The target is a polymerase beta nucleotidyltransferase domain-containing protein from Candidatus Anoxychlamydiales bacterium, and the sequence shown may be only one domain of it. Domains of this family typically transfer a nucleotide onto a substrate.

Target sequence: MDKINIAKELILKEIPDVMAIYIFGSYASQTQGEKSDIDLAILHDKKISKEYLWNLSQKIATKVQLEIDLIDLLEASTVFAFQIINEGKLLYSSDEKNRAIYENSIDSMYLDLNEMRKDIIENIKKRKEVY

The binder is a minibinder of 72 residues.

Starting binder sequence: SSLDFLRKIVANHAPEYQDSPALQRFVKKYGGKVSENEDKENKKLQLQFVRFFKAGLYDEAEEVAEELAKRN

Predicted structure:
């Protein structure tokens, strides 16, 4: 917990206008060990350069002595973003309305993808029944 | 006893909010006016309701509940 708070505070220092910070992976599911990576995602109103995020993740990793995975949610795939917002935990939010709008957009896109995959899966099942 | 559909939506997607006084007010106003529908647009609206409701954005959540009721 101290390490998660250190990571959050460093993100807030470097990106003071961040809209939200999520933790996901083993720390969100409470399956982490002492050496588990810390998986974090940020929501910002603009994409952040991959180089900047990598540099920040390394700064945090040095401070907490763990590997840090730091994700820009605007760069994530719909499926990955959906997993983060639903299976992760919210650590920080500065703009509840725009966060809710973002999460609604991810939900909507995911439901569109899920409907398409449902049709594909049902077609596969029909083929297997023939065999 | 049977659960109102808005209670079912919250139980499924945000169980920590099942006893919320805000939910009780939504159920009082929209109870029986919103029904289960597996239509994709209704599923999207149900999730929109949950997201706004969990965030405490009750004006926005009410707009969604009204749309769900119209579609019933």
């Amino acid at each position: 917990m101290d390490k998660i708070n250190i990571a959050k505070e460093l993100i807030l220092k470097e990106i003071p206008d961040v809209m939200a910070i999520y933790i996901f992976g083993s720390y969100a599911s409470q399956t982490q060990g002492e050496k588990s990576d810390i998986d974090l995602a940020i929501l910002h109103d603009k994409k952040i350069s991959k180089e900047y995020l990598w540099n920040l993740s390394q700064k945090i990793a040095t401070k907490v002595q763990l590997e840090i995975d730091l994700i820009d949610l605007l760069e994530a795939s719909t499926v990955f973003a959906f997993q983060i917002i639903n299976e992760g935990k919210l650590l920080y939010s500065s703009d509840e309305k725009n966060r809710a709008i973002y999460e609604n957009s991810i939900d909507s896109m995911y439901l569109d993808l899920n409907e398409m995959r449902k049709d594909i899966i049902e077609n596969i099942k029909k083929r297997k029944e023939v065999y | 006893s049977s659960l109102d559909f808005l209670r079912k939506i919250v139980a499924n997607h945000a169980p920590e909010y099942q006893d919320s006084p805000a939910l009780q007010r939504f159920v009082k106003k929209y109870g029986g006016k919103v029904s289960e529908n597996e239509d994709k647009e209704n599923k999207k609206l149900q999730l929109q309701f949950v997201r706004f409701f969990k965030a405490g954005l009750y004006d926005e959540a009410e707009e969604v509940a009204e749309e769900l009721a119209k579609r019933n």

The site lies on helices of the target, between Ile85 and Lys118. Its surface is mixed. Glu103, Asp107, Asp112 and Glu115 make it acidic along much of its length, Ala100, Ile101 and Leu111 offer greasy patches, Asn104 and Ser108 are polar, and Lys97 and Arg99 are basic.

In the starting design, helix 3 of the binder makes most of the contacts. Its Lys40 and Lys44 pair with the target's Asp112, and its Arg51 pairs with Glu103 and Asp107. Beyond them, the binder's Phe52 covers Ala100, while Leu57, in the loop after the helix, and Glu60, in helix 4, both meet Lys97.

Structures and binding outcomes alike are computed here, not measured. Each variant is compared with the reference, meaning the best design so far, and replaces it only if predicted to bind better. The starting design is the first reference.

### Ala55→Arg

This swap is near the end of the binder's helix 3. Ala55 makes only slight contact with the target's Glu96 and Arg99. Ala55→Arg is predicted to weaken affinity for the target, and by a wide margin, so the starting design remains the reference. The model does not settle on a reliable placement for the variant, and no new contacts can be read from it. One likely factor is the positive charge brought close to the target's Arg99, although Glu96 nearby could offset some of the repulsion.

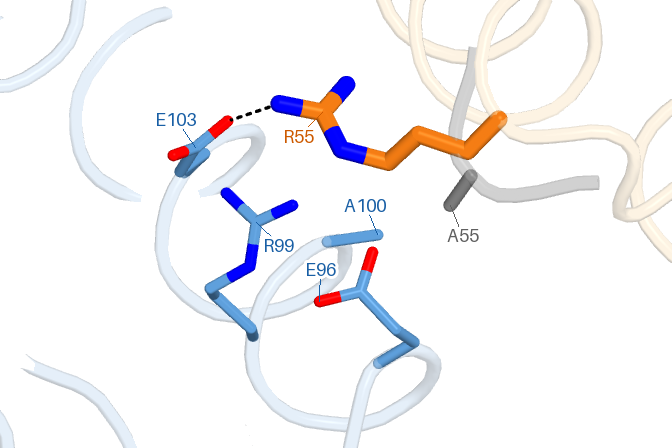
Close-up of Ala55→Arg, with the old side chain in gray, the new one in orange and the target's Glu96, Arg99, Ala100 and Glu103 in blue. Dashes in these pictures mark polar contacts in a single prediction; the text counts only contacts that most of the models share.

### Gln48→His

Gln48 sits mid-helix on the binder's helix 3, where it lies against the target's Asn104. The swap replaces it with an aromatic but still polar side chain. Binding of the binder after Gln48→His is predicted to be worse than that of the reference, which stays unchanged. The modelled complex is too uncertain to show what His48 would touch, so the contacts offer no explanation.

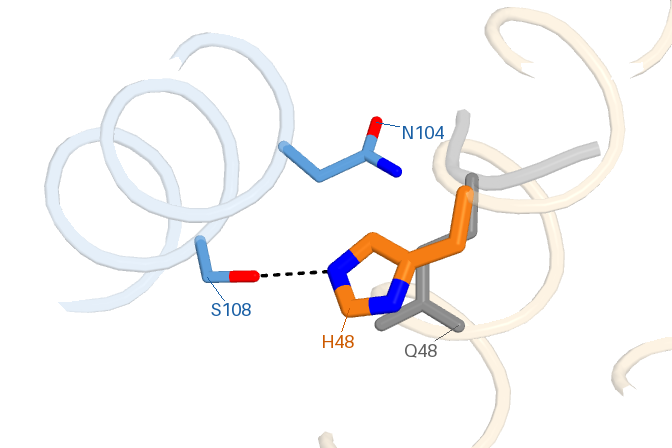
Close-up of Gln48→His, with the target's Asn104 and Ser108.

### Ala55→Leu

Here the small Ala55, at the edge of the target's Glu96 and Arg99, gives way to a larger greasy side chain. Upon Ala55→Leu, the complex with the target is expected to form more readily, and this variant becomes the new reference. Leu55 now rests on the target's Ala100. The binder's Arg51 also reaches Ala100 and gains a hydrogen bond to Asn104, but loses its contact with Ile85. Lys44 gives up a hydrogen bond to Ser108, and Leu47 its contact with Leu111. The likely benefit is greasy cover over Ala100, which a charged side chain would not supply.

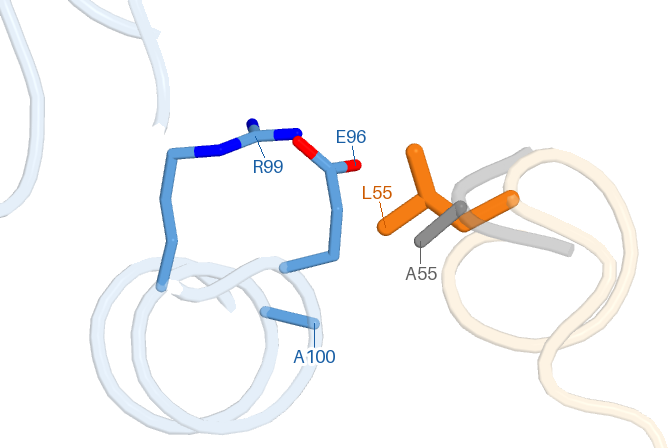
Close-up of Ala55→Leu, with the target's Glu96, Arg99 and Ala100.

### Phe52→Trp

Phe52, on the binder's helix 3, lies against the target's Ala100 and Ile101. The swap keeps an aromatic side chain but makes it bulkier. Phe52→Trp is predicted to make the binder much looser than the reference, which keeps its place. No dependable pose emerges, so the new contacts are unknown. The added bulk may simply be too much for the space Phe52 fills.

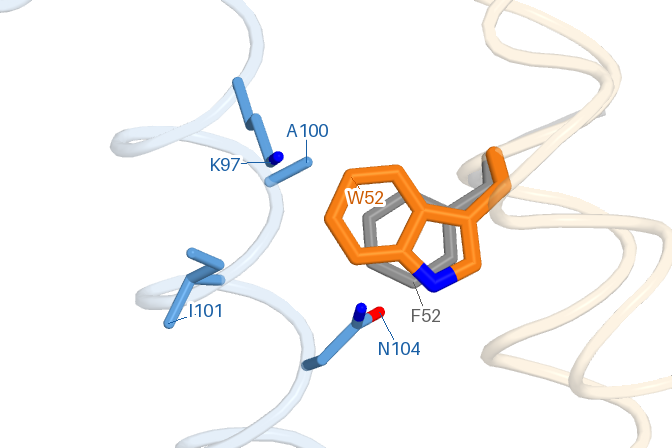
Close-up of Phe52→Trp, with the target's Lys97, Ala100, Ile101 and Asn104.

### Lys40→Glu

Lys40, near the start of the binder's helix 3, forms a salt bridge with the target's Asp112. This swap reverses its charge. Versus the reference, Lys40→Glu is predicted to bind much worse, and the reference is kept. The variant's placement is unreliable, so no contacts can be assigned to Glu40. Repulsion is the probable reason, since a negative side chain would face the target's acidic Asp112.

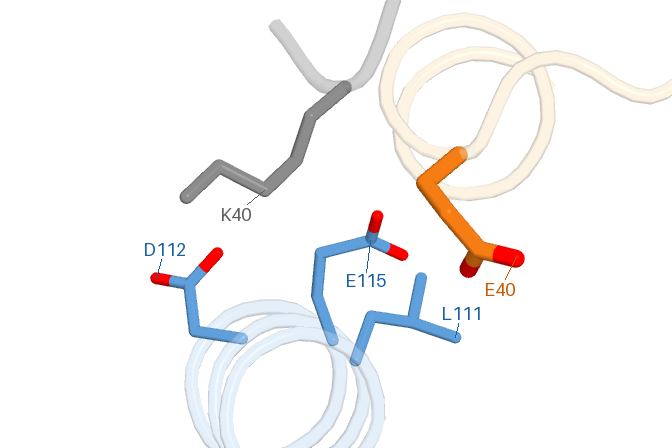
Close-up of Lys40→Glu, with the target's Leu111, Asp112 and Glu115.

### Glu60→Trp

Glu60 belongs to the binder's helix 4, where it both lies against the target's Lys97 and forms a salt bridge with it. Introduced into the reference, Glu60→Trp produces a large predicted loss in binding to the target, and the reference carries on. The model gives no trustworthy position for Trp60. Tryptophan has no negative charge to pair with Lys97, which probably accounts for at least part of the loss.

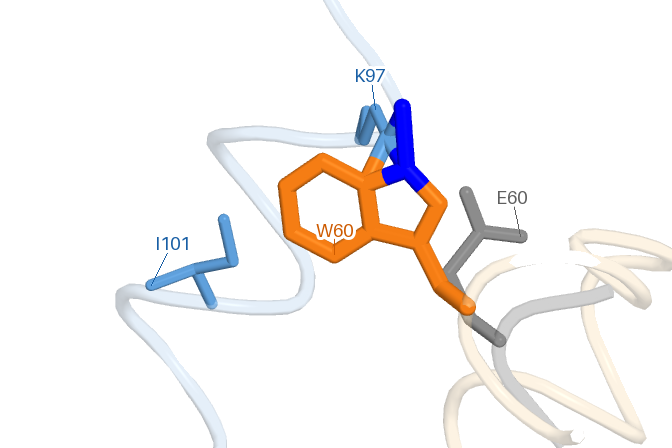
Close-up of Glu60→Trp, with the target's Lys97 and Ile101.

### Arg51→Leu

Arg51, in the middle of the binder's contact surface on helix 3, forms salt bridges with the target's Glu103 and Asp107 and a hydrogen bond to Asn104, and also touches Ala100. The swap leaves a greasy, uncharged side chain. Arg51→Leu is predicted to weaken affinity for the target severely, and the reference does not change. The complex is not confidently placed. Leucine cannot pair with the two acidic residues, which is the likely cause.

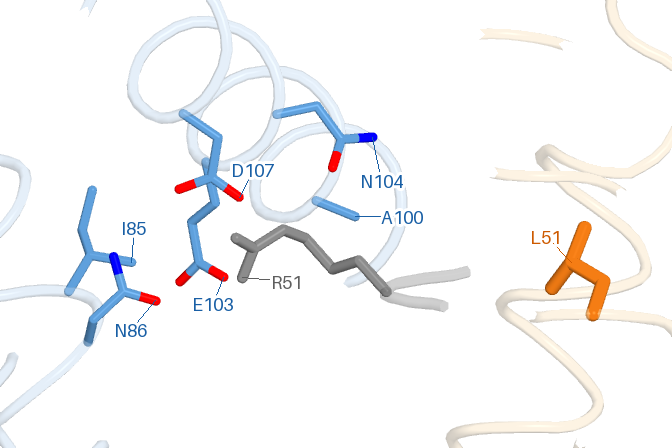
Close-up of Arg51→Leu, the variant laid onto the earlier design's pose, with the target's Ile85, Asn86, Ala100, Glu103, Asn104 and Asp107.

### Gln48→Leu

The binder's Gln48 still lies against the target's Asn104 in the current reference. This swap exchanges its polar end for a greasy one. Binding of the binder after Gln48→Leu is predicted to be worse than that of the reference, which stands. Leu48 touches the target's Ile101 as well as Asn104. Elsewhere on the binder, the backbone of Lys44 gains a hydrogen bond to Asn104, Phe52 meets Lys97 and Leu57 meets Glu96. In exchange, Arg51 loses its contact with Ala100 and its hydrogen bond to Asn104, and Glu60 loses its salt bridge with Lys97. The lost polar contacts probably outweigh the added greasy ones.

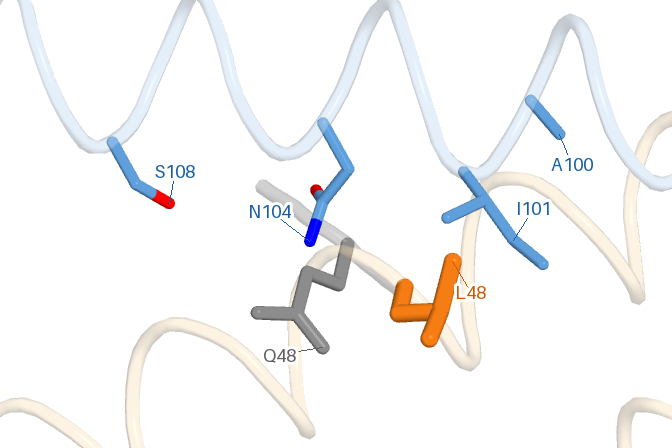
Close-up of Gln48→Leu, with the target's Ala100, Ile101, Asn104 and Ser108.

### Gln48→His, with Leu55 in place

The same swap at position 48 was made earlier in the starting design. Now it is made in the reference carrying Leu55, where Gln48 again lies against the target's Asn104. Upon Gln48→His, the complex with the target is expected to form more readily, and the variant with both Leu55 and His48 becomes the reference. The His48 side chain keeps the contact with Asn104 and adds hydrogen bonds to that residue's backbone and to Ser108. Those bonds are a plausible source of the gain. The opposite result in the starting design suggests that His48 depends on its surroundings, with Leu55 being the difference between the two.

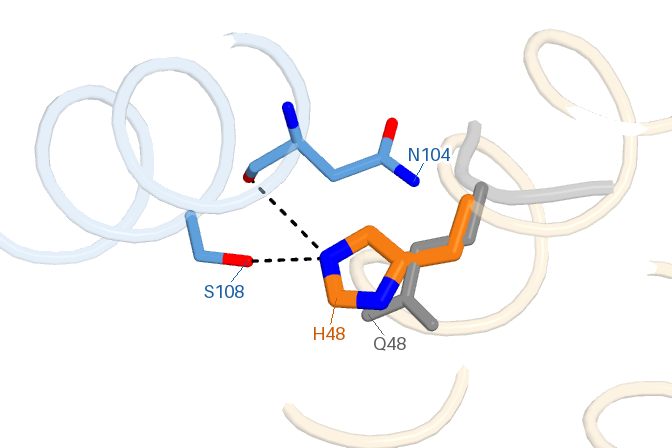
Close-up of Gln48→His in the Leu55 design, with the target's Asn104 and Ser108.

### Phe52→Arg

Phe52 of the binder covers the target's Ala100 and Ile101. This swap puts a long, positively charged side chain there. Phe52→Arg is predicted to make the binder far looser than the reference, which is retained. The variant has no reliable modelled position. A charged group is probably a poor replacement for an aromatic ring over two greasy residues.

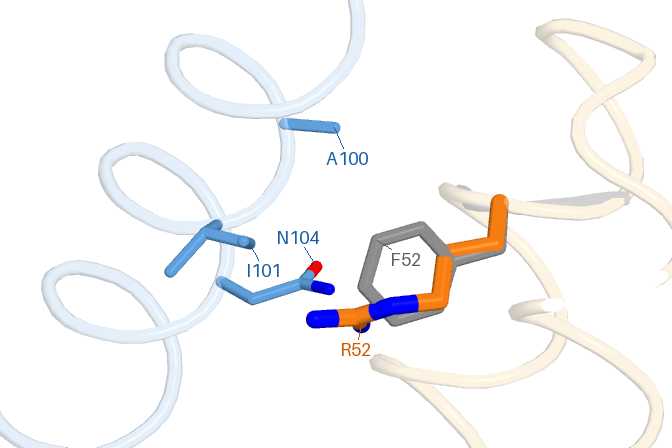
Close-up of Phe52→Arg, the variant laid onto the earlier design's pose, with the target's Ala100, Ile101 and Asn104.

### Lys43→Leu

Lys43, on the binder's helix 3, has only a marginal contact with the target's Leu111. The swap trades its charge for a greasy side chain. Versus the reference, Lys43→Leu is predicted to bind worse, so the reference remains. Yet Leu43 lies squarely against Leu111, and the binder's Lys40 comes to touch Leu111 too. These added contacts do not explain the loss.

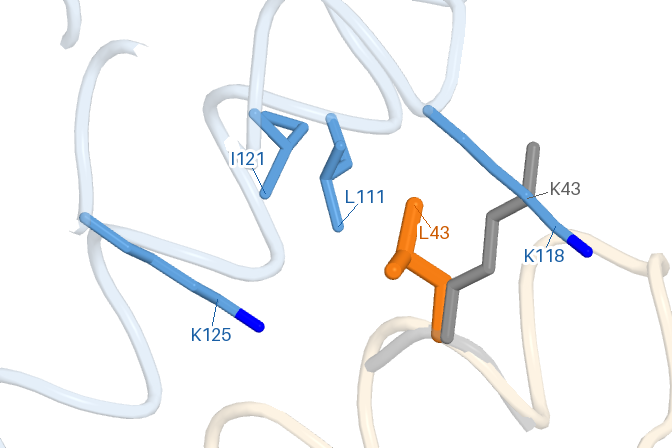
Close-up of Lys43→Leu, the old binder laid onto the new pose, with the target's Leu111, Lys118, Ile121 and Lys125.

### Leu47→Ile

Leu47, on the binder's helix 3, rests on the target's Leu111. The swap keeps the size and greasiness but changes where the side chain branches. Introduced into the reference, Leu47→Ile produces no net predicted change in binding to the target, and the reference is not replaced. Ile47 lies against Asp107 instead of Leu111. The close similarity of the two side chains probably explains the even result.

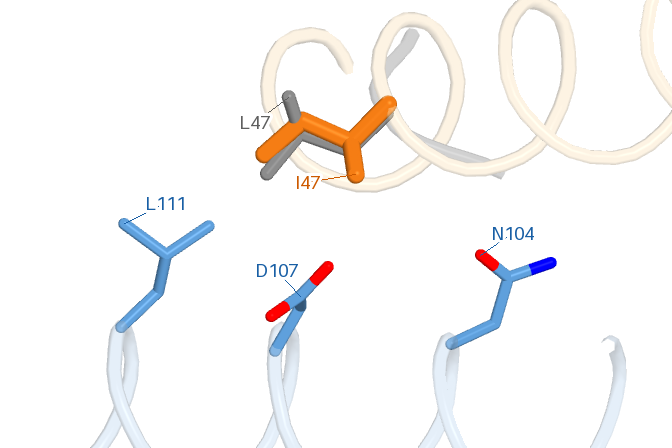
Close-up of Leu47→Ile, with the target's Asn104, Asp107 and Leu111.

### Arg51→Glu

In the current reference, the binder's Arg51 forms salt bridges with the target's Glu103 and Asp107, a hydrogen bond to Asn104, and further contacts with Ala100, Glu103 and Asn104. This swap reverses its charge. Arg51→Glu is predicted to weaken affinity for the target greatly, and the reference holds. The pose is not dependable enough to read contacts. Glutamate would likely be repelled by the two acidic residues that arginine pairs with.

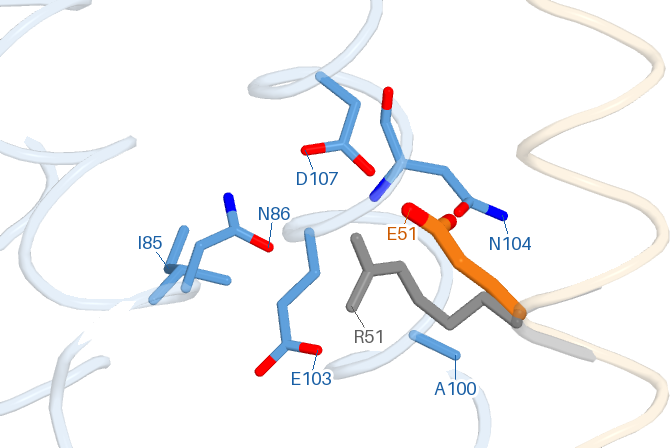
Close-up of Arg51→Glu, the variant laid onto the earlier design's pose, with the target's Ile85, Asn86, Ala100, Glu103, Asn104 and Asp107.

### His48→Glu

The binder's His48 lies against the target's Asn104, with hydrogen bonds to the Asn104 backbone and to Ser108. The swap introduces a negative charge. Binding of the binder after His48→Glu is predicted to be worse than that of the reference, which goes forward unchanged. Glu48 still touches Asn104 but makes neither hydrogen bond, while the binder's Lys44 gains one to Ser108. The loss of the two histidine bonds is a reasonable explanation.

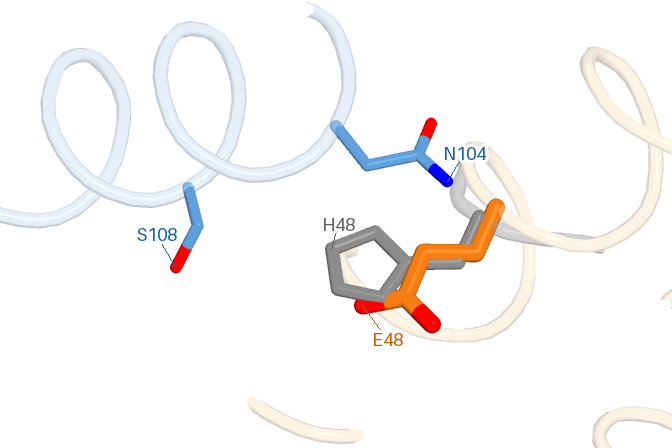
Close-up of His48→Glu, with the target's Asn104 and Ser108.

### Leu57→Val

Leu57 sits in the loop between the binder's helices 3 and 4 and lies against the target's Lys97. The swap shortens this greasy side chain. Upon Leu57→Val, the complex with the target is expected to form far less readily, and the reference stays in place. Val57 still lies against Lys97, so the contacts do not account for so large a drop. Valine's smaller size may contribute.

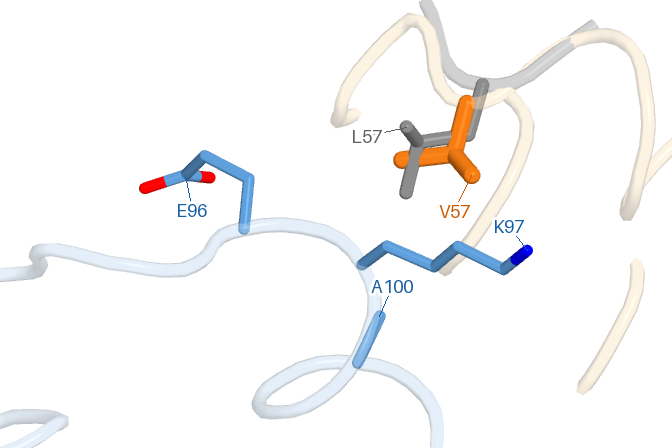
Close-up of Leu57→Val, with the target's Glu96, Lys97 and Ala100.

### Arg51→His

This swap again replaces the binder's Arg51, with its salt bridges to the target's Glu103 and Asp107 and its hydrogen bond to Asn104. Histidine is shorter and only weakly basic. Arg51→His is predicted to make the binder much looser than the reference, which is kept. The model is unsure where the variant sits. Histidine probably cannot match arginine's charge and reach beside two acidic residues.

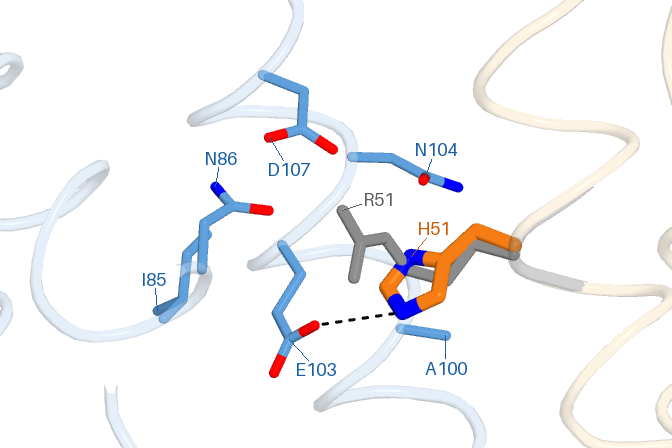
Close-up of Arg51→His, with the target's Ile85, Asn86, Ala100, Glu103, Asn104 and Asp107.

### Lys40→Thr

The binder's Lys40 has its salt bridge with the target's Asp112 and also touches Glu115. This swap removes the charge and leaves a small polar side chain. Versus the reference, Lys40→Thr is predicted to bind better, and the variant with Thr40, His48 and Leu55 becomes the reference. Thr40 lies against Leu111 and forms a hydrogen bond to Glu115, and the binder's Leu47 gains contact with Asp107. Threonine is part greasy and part polar, which may suit this pair of neighbors. Unlike glutamate, it brings no negative charge toward Asp112.

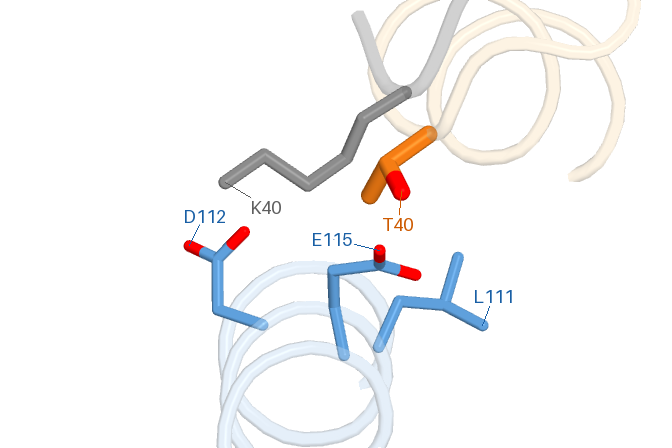
Close-up of Lys40→Thr, with the target's Leu111, Asp112 and Glu115.

### Leu47→Met

Leu47 of the binder now touches both Asp107 and Leu111 of the target. The swap installs a longer, more flexible greasy side chain. Introduced into the reference, Leu47→Met produces a predicted loss in binding to the target, and the reference is unchanged. Met47 touches the same two residues, so the contacts leave the loss unexplained.

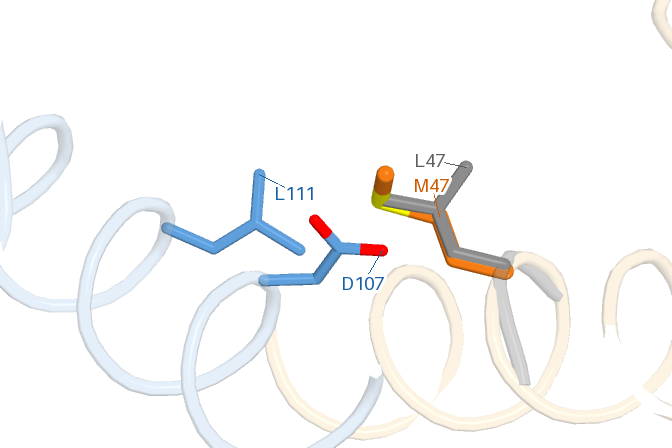
Close-up of Leu47→Met, with the target's Asp107 and Leu111.

### His48→Thr

The binder's His48 keeps its hydrogen bonds to the target's Asn104 backbone and Ser108 in the current reference. This swap makes the side chain smaller while leaving it polar. His48→Thr is predicted to weaken affinity for the target by a large margin, and the reference stands. Thr48 touches Asn104 but forms neither hydrogen bond, and the binder's Arg51 loses its own contact with Asn104. Threonine is probably too short to replace what histidine does here.

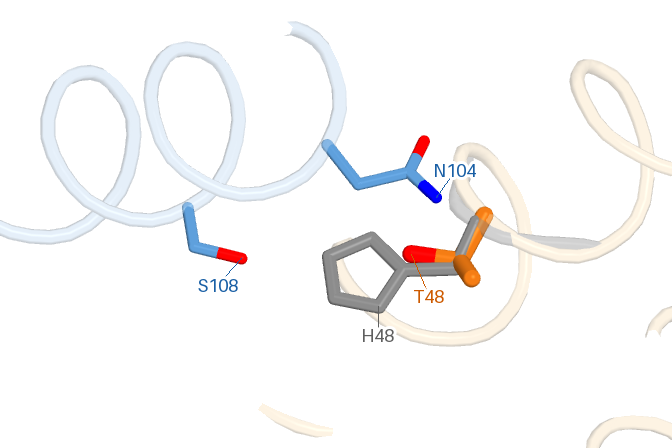
Close-up of His48→Thr, with the target's Asn104 and Ser108.

### The final design

The overall best is the last reference, which differs from the starting design by Lys40→Thr, Gln48→His and Ala55→Leu. It is predicted to bind far better than the start, and its modelled interface is confident.

Final binder sequence: SSLDFLRKIVANHAPEYQDSPALQRFVKKYGGKVSENEDTENKKLQLHFVRFFKLGLYDEAEEVAEELAKRN

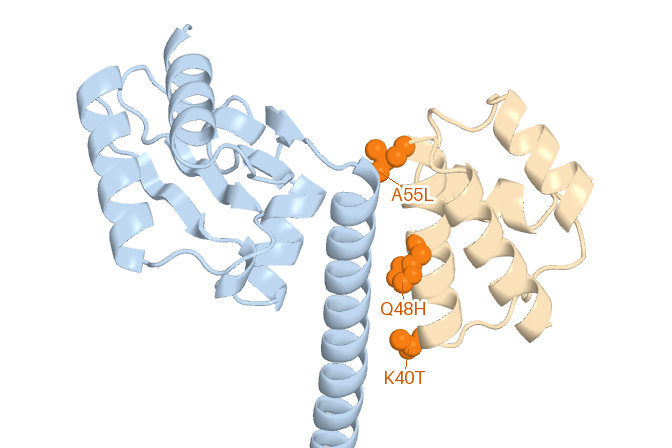
The whole final complex, with the target in pale blue, the binder in pale orange and the side chains that differ from the start as orange spheres.

### What this target wants from a binder

The predictions favor a binder whose helix 3 supplies most of the interface, with the following loop and helix 4 closing over Lys97.

Position 51 calls for arginine, set between the target's Glu103 and Asp107. Leucine, glutamate and histidine are all predicted to be far worse. Position 52 favors phenylalanine over Ala100 and Ile101, with both tryptophan and arginine costly. At position 55, leucine is favored over alanine, and arginine is best avoided.

Position 48 favors a histidine that can hydrogen-bond to Asn104 and Ser108, but only where Leu55 is present, since the same swap is predicted to hurt the starting design. Leucine, tried against glutamine, and glutamate and threonine, tried against histidine, all fall short.

Near Asp112 and Glu115, position 40 favors a small polar threonine over lysine, while glutamate should be avoided. Lys44, never varied, still pairs with Asp112 in the final model. Position 47 accepts leucine or isoleucine about equally, but methionine less well. Lys43 is better kept than changed to leucine, for reasons the contacts do not show.

Around Lys97, the predictions favor leucine at position 57 over valine, and glutamate at position 60 over tryptophan. In general, they warn against negative charge facing the target's acidic residues and against judging a swap by added greasy contact alone.